Fitting an antibody to a secreted Pseudonocardiaceae protein

The surface this antibody covers is built around a loop with a leucine in its middle and an aspartate at one end. A helix alongside offers hydrophobic side chains and two arginines, while nearby strands and a second loop add charges of both signs. The target is a secreted protein from Pseudonocardiaceae, or possibly one domain of it, and the binder is a 230-residue antibody Fv. Every structure and binding outcome here is a computational prediction, and none comes from an assay.

The target sequence: MTIAKELSGRAKAMLRAVAAGRGELSGGREPDLYVDGLPCCDQMVTHDLVRAGLLRARRAVGLDERSDAELTDAGRAAIA

The starting antibody: VH: EVQLVQSGAEVKKPGESLKISCKGSGYTFTDYSLGWVRQMPGKGLEWMGIIHIGLDAIRYSPSFQGQVTISADKSISTAYLQWSSLKASDTAMYYCARPTSEGKTYPFGIWGQGTMVTVSS VL: DIQMTQSPSTLSASVGDRVTITCRASQSSDDDIAWYQQRPGKAPKLLIYKNSNLQSGVPSRFSGSGSGTEFTLTISSLQPDDFATYYCQHYDNENAEITFGQGTKVEIK

Structure prediction before any mutation:
């Protein structure tokens, strides 16, 4: 059994905002997170969450576009 | 119950500094944005700026950029609006407000009671 | 950024009247319109969000409609508690910018 990594308060806030339908991810290889239209100030955390498979874009979009963000099953479990 | 409680009324002189507060309770403070709205006597509502507490993301209205500072202290669930040097034209009611929990649509569903700031010589 | 212009600035009406307040956006808006009521000496209260959705606890006599650049708040039968100032609001989800209309005061005739 693998215990989920303890997330920082900022990482949890990002995941909860996406769970509430308030998040968007930009296109490209390192998507940036926008919450309520505000770019998050620490996108390294966003990139880590995407690479860890907790967070993803709902659809593929271009570099200057944003998609709704959604949680994966692992992402939902991480804030349960 | 979700509440925003603001600091009390202020009477100041031009040139003085001021920091007013807005304390949130009944919800996870770091999960939401918090906006500041000015209402000059007898006038309408003016958006001043917004902060997402947990993400430290701030946007100012162009009319207020450089005029005020928006900040927060997560440890006490409190946001602040601050002036380094007040002017008589800063006399107004100041509200803090939080969006509803509805999707991406972003109206202010929860409002503080307001802080009246009076700046006069 | 988007500008919101309300009309009329002041409206005189009687209890039971149907009241319509219009808000025009300077450029097209996609349902990101809210309406607020503010009674004298009180904080604003959210009535309508996302153009046409009634906020919980708001009487059904309030409704919102419109699209593109023109949006309306309708009070189907004005009640004594409805004499107040009403504001429309736009939120730009892409740029995190918020704009209020200048307000419409509804006064007793």
């Amino acid at each position: 059994m693998t215990i989920a990594k303890e997330l920082s308060g900022r990482a949890k806030a990002m995941l909860r905002a996406v769970a509430a339908g308030r998040g968007e991810l930009s296109g490209g290889r390192e998507p940036d997170l926008y919450v309520d239209g505000l770019p998050c100030c620490d996108q390294m955390v966003t990139h880590d969450l995407v690479r860890a498979g907790l967070l993803r874009a709902r659809r593929a979009v271009g570099l200057d576009e944003r998609s709704d963000a959604e949680l994966t099953d692992a992402g939902r479990a991480a804030i349960a | 119950e979700v509440q925003l409680v603001q600091s009390g009324a202020e009477v100041k002189k031009p040139g003085e500094s001021l920091k007013i507060s807005c304390k949130g309770s009944g919800y996870t403070f770091t999960d939401y944005s918090l906006g500041w709205v000015r209402q000059m006597p007898g006038k309408g509502l003016e958006w001043m700026g917004i902060i997402h507490i947990g993400l430290d993301a701030i946007r100012y209205s162009p009319s207020f950029q450089g005029q005020v500072t928006i900040s927060a202290d997560k440890s006490i669930s409190t946001a602040y609006l601050q002036w380094s040097s007040l002017k008589a034209s800063d006399t107004a009611m100041y509200y803090c407000a939080r969006p509803t929990s509805e999707g991406k649509t972003y109206p202010f569903g929860i409002w503080g009671q307001g802080t009246m700031v009076t700046v006069s010589s | 950024d988007i500008q919101m212009t309300q009309s009329p600035s002041t409206l005189s009406a009687s209890v039971g009247d149907r009241v319509t307040i219009t808000c025009r956006a300077s450029q097209s808006s996609d349902d990101d319109i809210a309406w607020y009521q503010q009674r004298p000496g009180k904080a604003p209260k959210l009535l309508i969000y996302k153009n046409s959705n009634l906020q919980s606890g708001v009487p059904s006599r309030f409704s919102g409609s419109g699209s593109g650049t023109e949006f309306t708040l309708t009070i189907s039968s004005l009640q004594p508690d409805d004499f107040a100032t009403y504001y429309c609001q736009h939120y730009d989800n892409e740029n995190a910018e918020i704009t209020f209309g200048q307000g419409t005061k509804v006064e007793i005739k």

Antibody residues carry H: for the heavy chain or L: for the light chain, and target residues have no prefix. Numbering is sequential along each chain. Each candidate is compared with the parent sequence, meaning the best design up to that point.

In the starting model, H:I50, H:A57, H:R59 and L:A96 gather around L38, while H:S33 and L:Y91 hydrogen-bond to D36. H:L55 lies against M14, V35 and C40. Salt bridges join H:D31 to R16, H:D56 to R10, and H:K104 to both E24 and D68.

Do H:E102->I, L:Y91->W and L:N95->D together leave binding unchanged? No, predicted binding falls sharply. In the parent sequence, L:Y91 in CDR-L3 hydrogen-bonds to the backbone of D36, while H:E102 only grazes R22 and L:N95 only grazes G37. Tryptophan is bulkier than tyrosine and lacks its hydroxyl, which makes that edit a suspect. But the candidate cannot be placed reliably on the target, and no single edit can be blamed. All three are dropped.

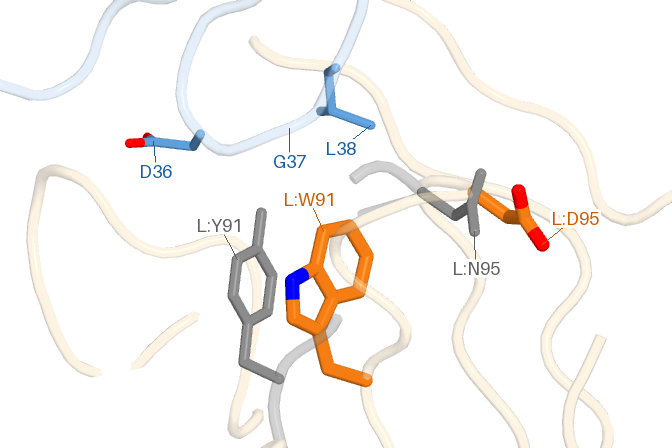
L:Y91->W and L:N95->D near D36, G37 and L38, with old side chains in gray, new ones in orange and target residues in blue. Dashes in these pictures mark polar contacts in a single prediction; some don't hold up in repeat predictions, and the text doesn't count them.

Would you expect H:Y106->L to destabilise the complex? No, the complex is predicted to become more stable. This CDR-H3 position rests against D36 with either side chain. The new contacts appear in the light chain, where L:Y91 gains a hydrogen bond to the backbone of G37, and L:N93 gains one to E24 and a backbone hydrogen bond with R66. The smaller leucine may let CDR-L3 settle closer to the target. The edit joins the parent sequence.

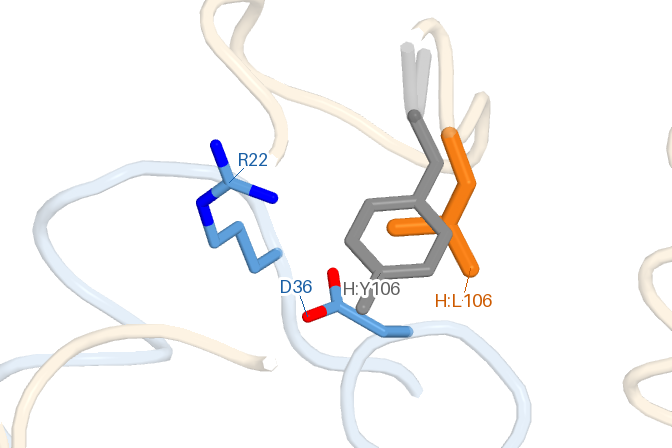
H:Y106->L beside the target's R22 and D36.

Is it fair to say that the H:S101->Y candidate outperforms the parent sequence? Yes, it is predicted to bind better. The serine, also in CDR-H3, makes a backbone hydrogen bond with R22. Tyrosine lies against both R22 and D36 and hydrogen-bonds to each, so a broad ring with a polar tip seems to suit this charged pair. Elsewhere, H:D31 gains a backbone hydrogen bond with R22, and L:Y91 gives up its bond to G37. The tyrosine is carried forward.

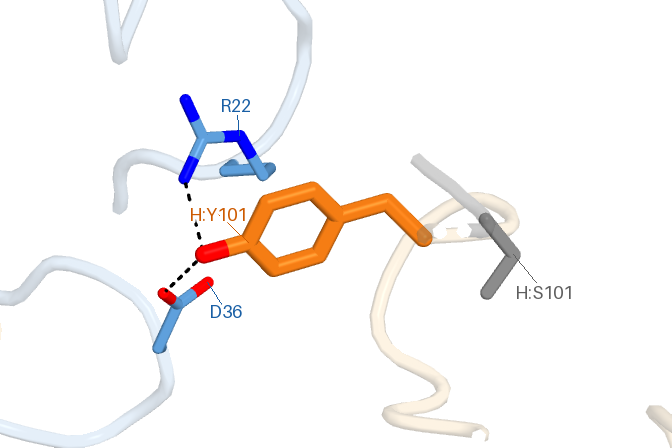
H:S101->Y with the target's R22 and D36.

If H:D31->S, H:Y101->D and H:L106->Y were adopted, would they be worth keeping? No, predicted binding declines steeply. The edits remove the CDR-H1 carboxylate that pairs with R16, take the ring away from R22 and D36, and undo the helpful leucine at H:106. The model finds no dependable arrangement for this complex, so the new contacts and each edit's share of the loss are unknown. The parent sequence stands.

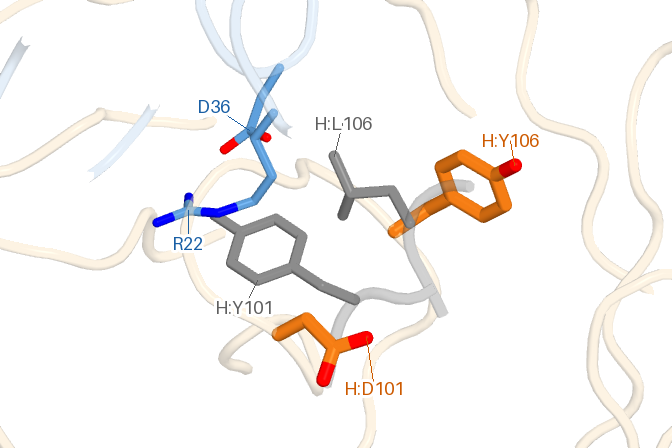
H:Y101->D and H:L106->Y near R22 and D36, with the candidate laid onto the parent sequence's pose.

Does H:L55->A bring about stronger binding? No, predicted binding is much weaker. From CDR-H2, the leucine reaches a hydrophobic patch made of A13, M14, V35 and C40. Alanine is also nonpolar, but a lone methyl group is probably too short to cover that patch. This reading rests on the old contacts, because the candidate's position on the target is uncertain. The leucine stays.

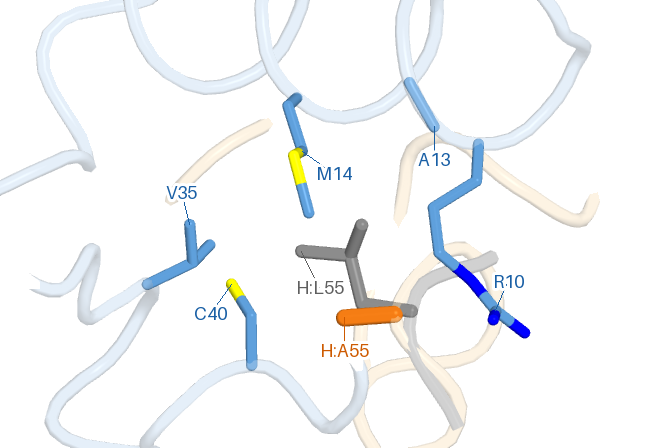
H:L55->A among R10, A13, M14, V35 and C40, with the candidate laid onto the parent sequence's pose.

Does H:L55->S leave binding unchanged? No, computed binding goes down. The antibody adopts a different pose, in which the serine hydrogen-bonds to the backbone of G37 in place of the leucine's hydrophobic contacts. The loss is smaller than with alanine, but both results suggest that a large nonpolar side chain here helps hold the antibody in position. The edit is set aside.

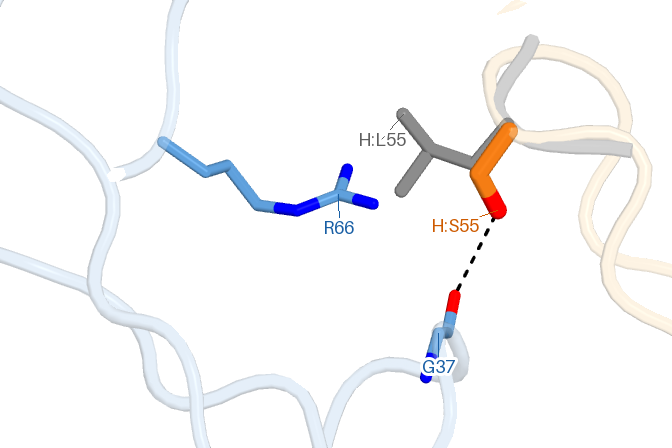
H:L55->S with G37 and R66, with the old binder laid onto the new pose.

Would you expect H:R59->Y to destabilise the complex? Yes, the predicted complex is far less stable. Arginine and tyrosine both lean on L38 from this CDR-H2 position, and L:Y91 even regains its hydrogen bond to the backbone of G37. The contacts do not explain the loss. The parent sequence keeps its arginine.

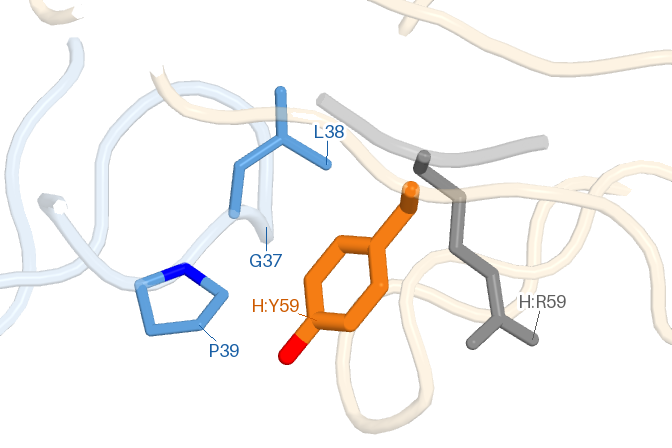
H:R59->Y next to the target's G37, L38 and P39.

Can we say that the H:K104->G candidate outperforms the parent sequence? No, it is predicted to underperform by a wide margin. The CDR-H3 lysine lies along E24 and forms salt bridges with both E24 and D68, two acidic residues on the target's strands. Glycine holds no lasting contact with the target, and the pose shifts. Losing those bridges is a plausible cause, though glycine may also make the loop too flexible. The lysine is retained.

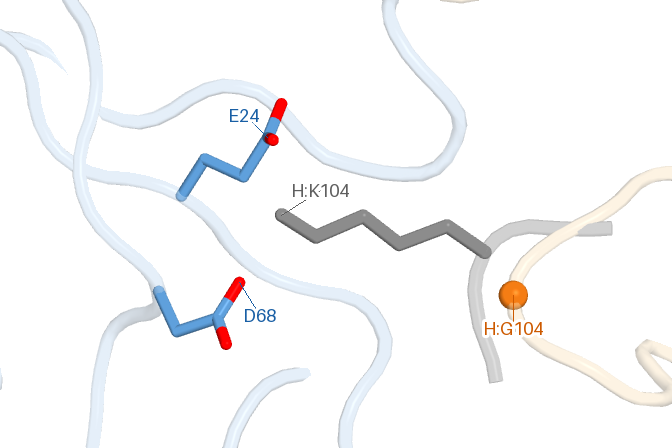
H:K104->G with the target's E24 and D68.

If L:N93->M were adopted, would it be worth keeping? No, modelled binding declines greatly. The asparagine has a hydrogen bond to E24 and a backbone hydrogen bond with R66, whereas methionine settles against D36 and G37. H:K104 also loses its salt bridge with E24. That carboxylate is thus deprived of polar partners from both chains, and the new packing apparently does not compensate. The edit is dropped.

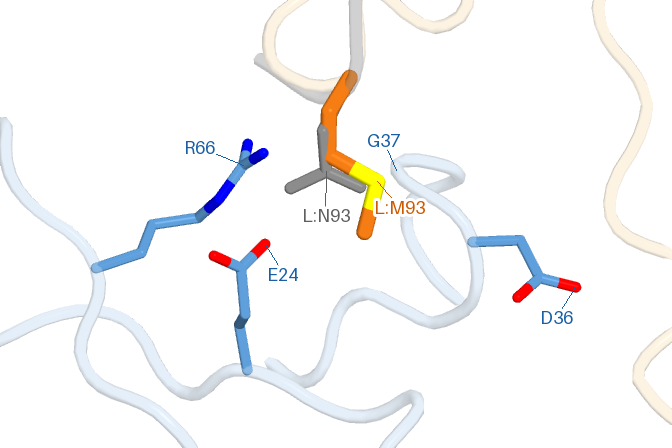
L:N93->M among the target's E24, D36, G37 and R66.

Do H:I50->L, H:I51->L and L:N93->R together bring about stronger binding? Yes, stronger binding is predicted. The heavy-chain contacts change little, with H:L50 still against L38 and H:L51 still only brushing it. L:R93 keeps the backbone hydrogen bond with R66 and now lies along E24, forming a salt bridge where asparagine had a hydrogen bond. H:K104 lets go of E24 but keeps D68, so each acid has its own positive partner. That is an appealing explanation, although the arginine is never tested alone. All three edits enter the parent sequence.

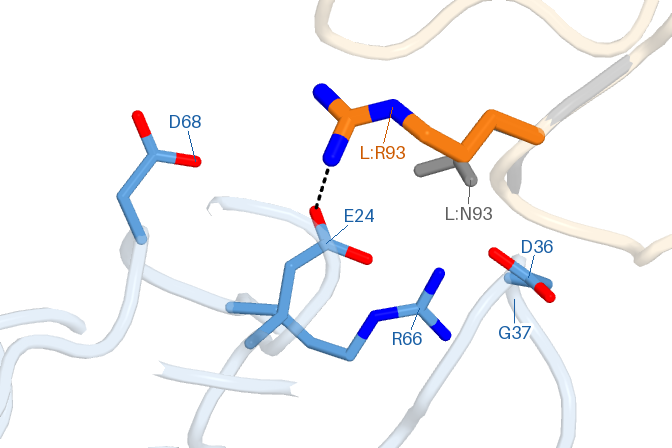
L:N93->R with the target's E24, D36, G37, R66 and D68.

Do H:D56->S, L:R93->F and L:E94->L leave binding unchanged? No, predicted binding drops a long way. In the parent sequence, H:D56 pairs with R10 and touches C41, L:R93 pairs with E24, and both light-chain positions make backbone hydrogen bonds with R66. The candidate docks differently. L:F93 meets R10 and M14 and forms a backbone-to-backbone hydrogen bond with C41, L:L94 covers A13, M14 and V35, and H:S56 has no stable partner. The two greasy side chains may draw CDR-L3 toward the patch that H:L55 otherwise occupies. None of the edits is kept.

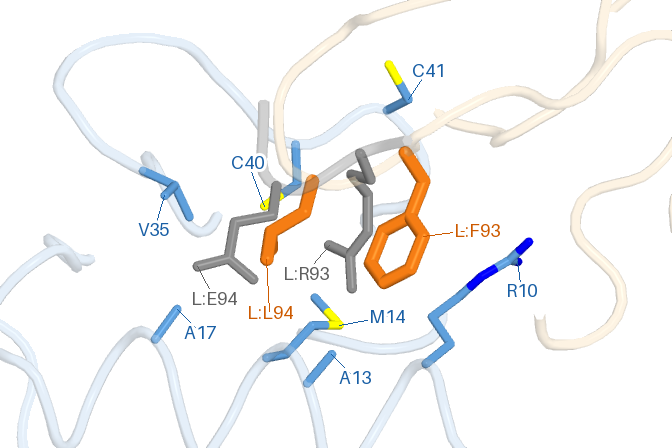
L:R93->F and L:E94->L near R10, A13, M14, V35 and C41, with the old binder laid onto the new pose.

Would you expect H:D56->S, H:Y101->D and H:K104->D to destabilise the complex? No, its predicted stability stays about the same. The salt bridges to R10 and D68 go, as does the tyrosine's hold on R22 and D36. Only glancing contacts replace them: H:S56 with R10 and C41, H:D101 with R22, and H:D104 with G21. H:D31 also loses its backbone hydrogen bond with R22.

Gains elsewhere may offset those losses. H:R59 comes to rest on L38, H:T100 makes a backbone hydrogen bond with R22, and L:R93 bonds to the backbone of G21. In this combination, then, neither the tyrosine nor the lysine appears indispensable. With no clear gain, the parent sequence stays as it is.

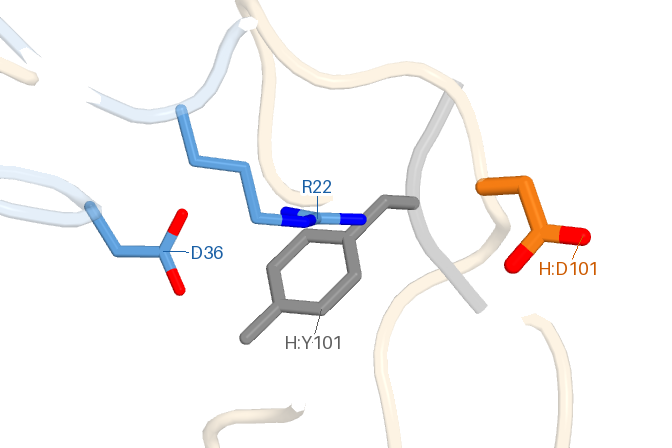
H:Y101->D beside the target's R22 and D36.

Is it fair to say that H:K104->G, now made with L:R93 present, outperforms the parent sequence? No, it is predicted to underperform. Here the lysine bridges only to D68, and glycine again finds no lasting contact. A new hydrogen bond from H:H52 to R22 does not appear to make up the difference. The penalty is milder than before, perhaps because L:R93 now looks after E24. The lysine stays.

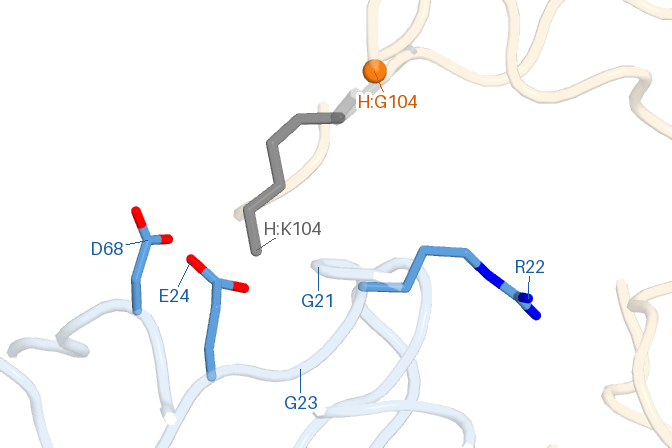
H:K104->G with the target's G21, R22, G23, E24 and D68.

If H:T30->Q, H:L50->I and L:A96->N were adopted, would they be worth keeping? No, predicted binding declines sharply. H:T30 has only a faint contact with R16, which glutamine does not hold, and H:50 touches L38 as either leucine or isoleucine. The larger structural change is in CDR-L3. L:A96 sits against G37 and L38, but asparagine merely skims G37, and L:E94 loses its backbone hydrogen bond with R66. A larger, polar residue may fit poorly beside L38, though its effect cannot be separated from the other edits. The framework residue H:K74 is no longer close to the like-charged R10, but that does not rescue the candidate, which is discarded.

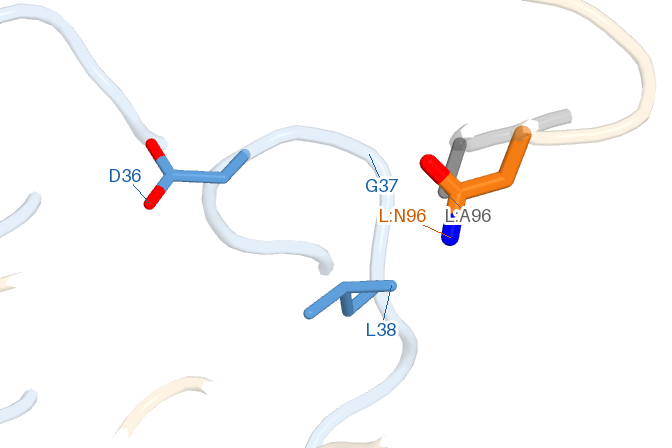
L:A96->N next to the target's D36, G37 and L38.

Does L:E94->S bring about stronger binding? No, predicted binding roughly matches that of the parent sequence. Glutamate and serine both make the backbone hydrogen bond with R66. A main-chain contact can survive a change of side chain, which probably explains why removing the negative charge matters so little. The edit is not taken up.

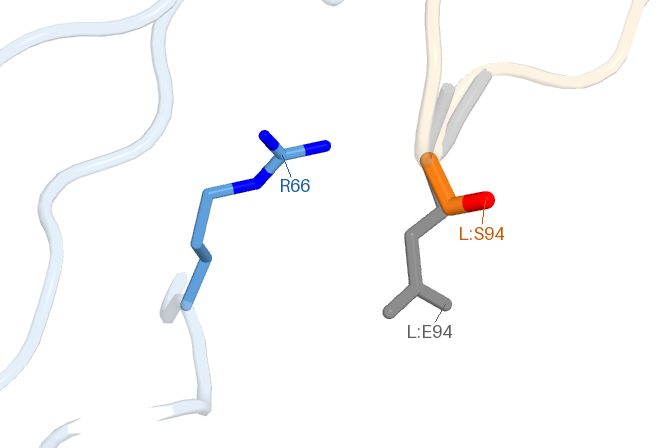
L:E94->S beside the target's R66.

Does L:E94->T leave binding unchanged? Yes, computed binding is essentially the same. Threonine has a branch close to the main chain, yet it also preserves the backbone hydrogen bond with R66. This supports the idea that backbone placement matters more here than the choice among these polar side chains. The glutamate remains.

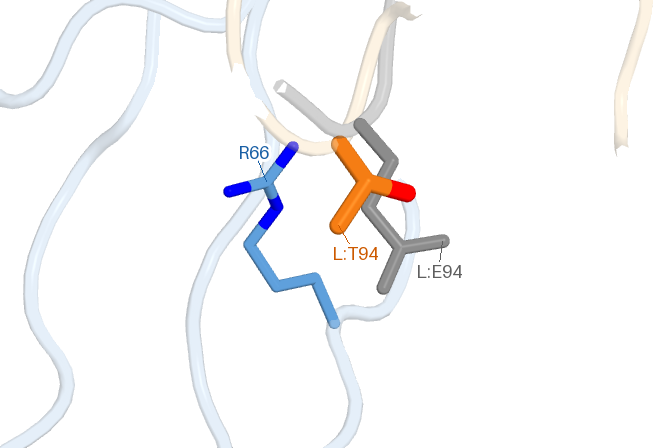
L:E94->T beside the target's R66.

Would you expect H:D56->S alone to destabilise the complex? No, modelled stability stays about level. The CDR-H2 aspartate forms a salt bridge with R10 and rests against C41. Serine keeps the contact with C41 and hydrogen-bonds to R10, so a neutral polar partner seems sufficient for this arginine. The parent sequence is left unchanged.

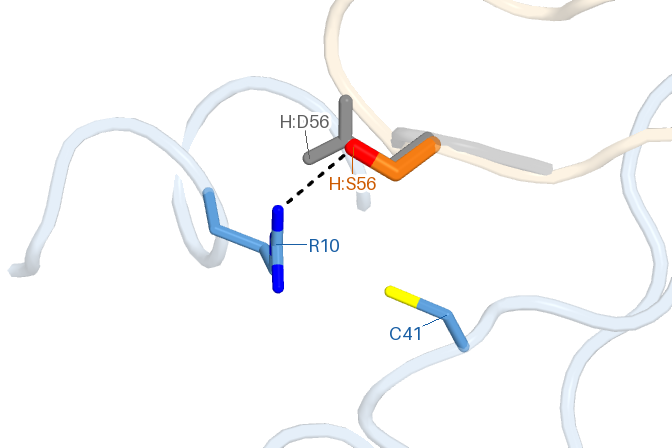
H:D56->S with the target's R10 and C41.

The best design overall carries H:I50->L, H:I51->L, H:S101->Y, H:Y106->L and L:N93->R. It is predicted to bind far better than the starting antibody, and its interface is modelled with confidence.

The final sequence: VH: EVQLVQSGAEVKKPGESLKISCKGSGYTFTDYSLGWVRQMPGKGLEWMGLLHIGLDAIRYSPSFQGQVTISADKSISTAYLQWSSLKASDTAMYYCARPTYEGKTLPFGIWGQGTMVTVSS VL: DIQMTQSPSTLSASVGDRVTITCRASQSSDDDIAWYQQRPGKAPKLLIYKNSNLQSGVPSRFSGSGSGTEFTLTISSLQPDDFATYYCQHYDRENAEITFGQGTKVEIK

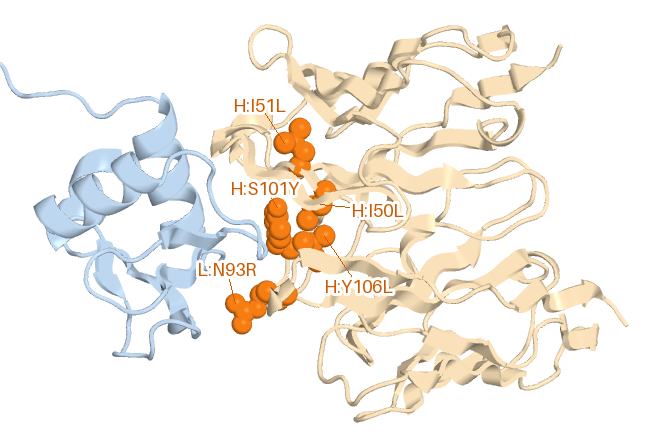
The whole final complex, with the target in pale blue, the binder in pale orange and the side chains that differ from the start as orange spheres.

On this target, the predictions favor a binder that covers two hydrophobic spots. The patch of A13, M14, V35 and C40 prefers the reach of leucine at H:55. L38 is enclosed by the nonpolar H:L50, H:A57 and L:A96, and nearby H:59 does far better as arginine than as tyrosine, for reasons that remain unclear.

Around R22 and D36, the predictions favor tyrosine over serine at H:101 and leucine over tyrosine at H:106, with H:S33 and L:Y91 supplying further hydrogen bonds to D36. The best design also matches charges, pairing L:R93 with E24, H:K104 with D68 and H:D31 with R16, although one combination with aspartates at H:101 and H:104 does about as well. There is room to vary H:56, which accepts serine, and L:94, which accepts serine or threonine.

The predictions argue against small residues at H:55, glycine at H:104 and hydrophobic residues at L:93. Tryptophan at L:91, leucine at L:94, asparagine at L:96 and serine at H:31 also call for caution, though each appears only alongside other edits.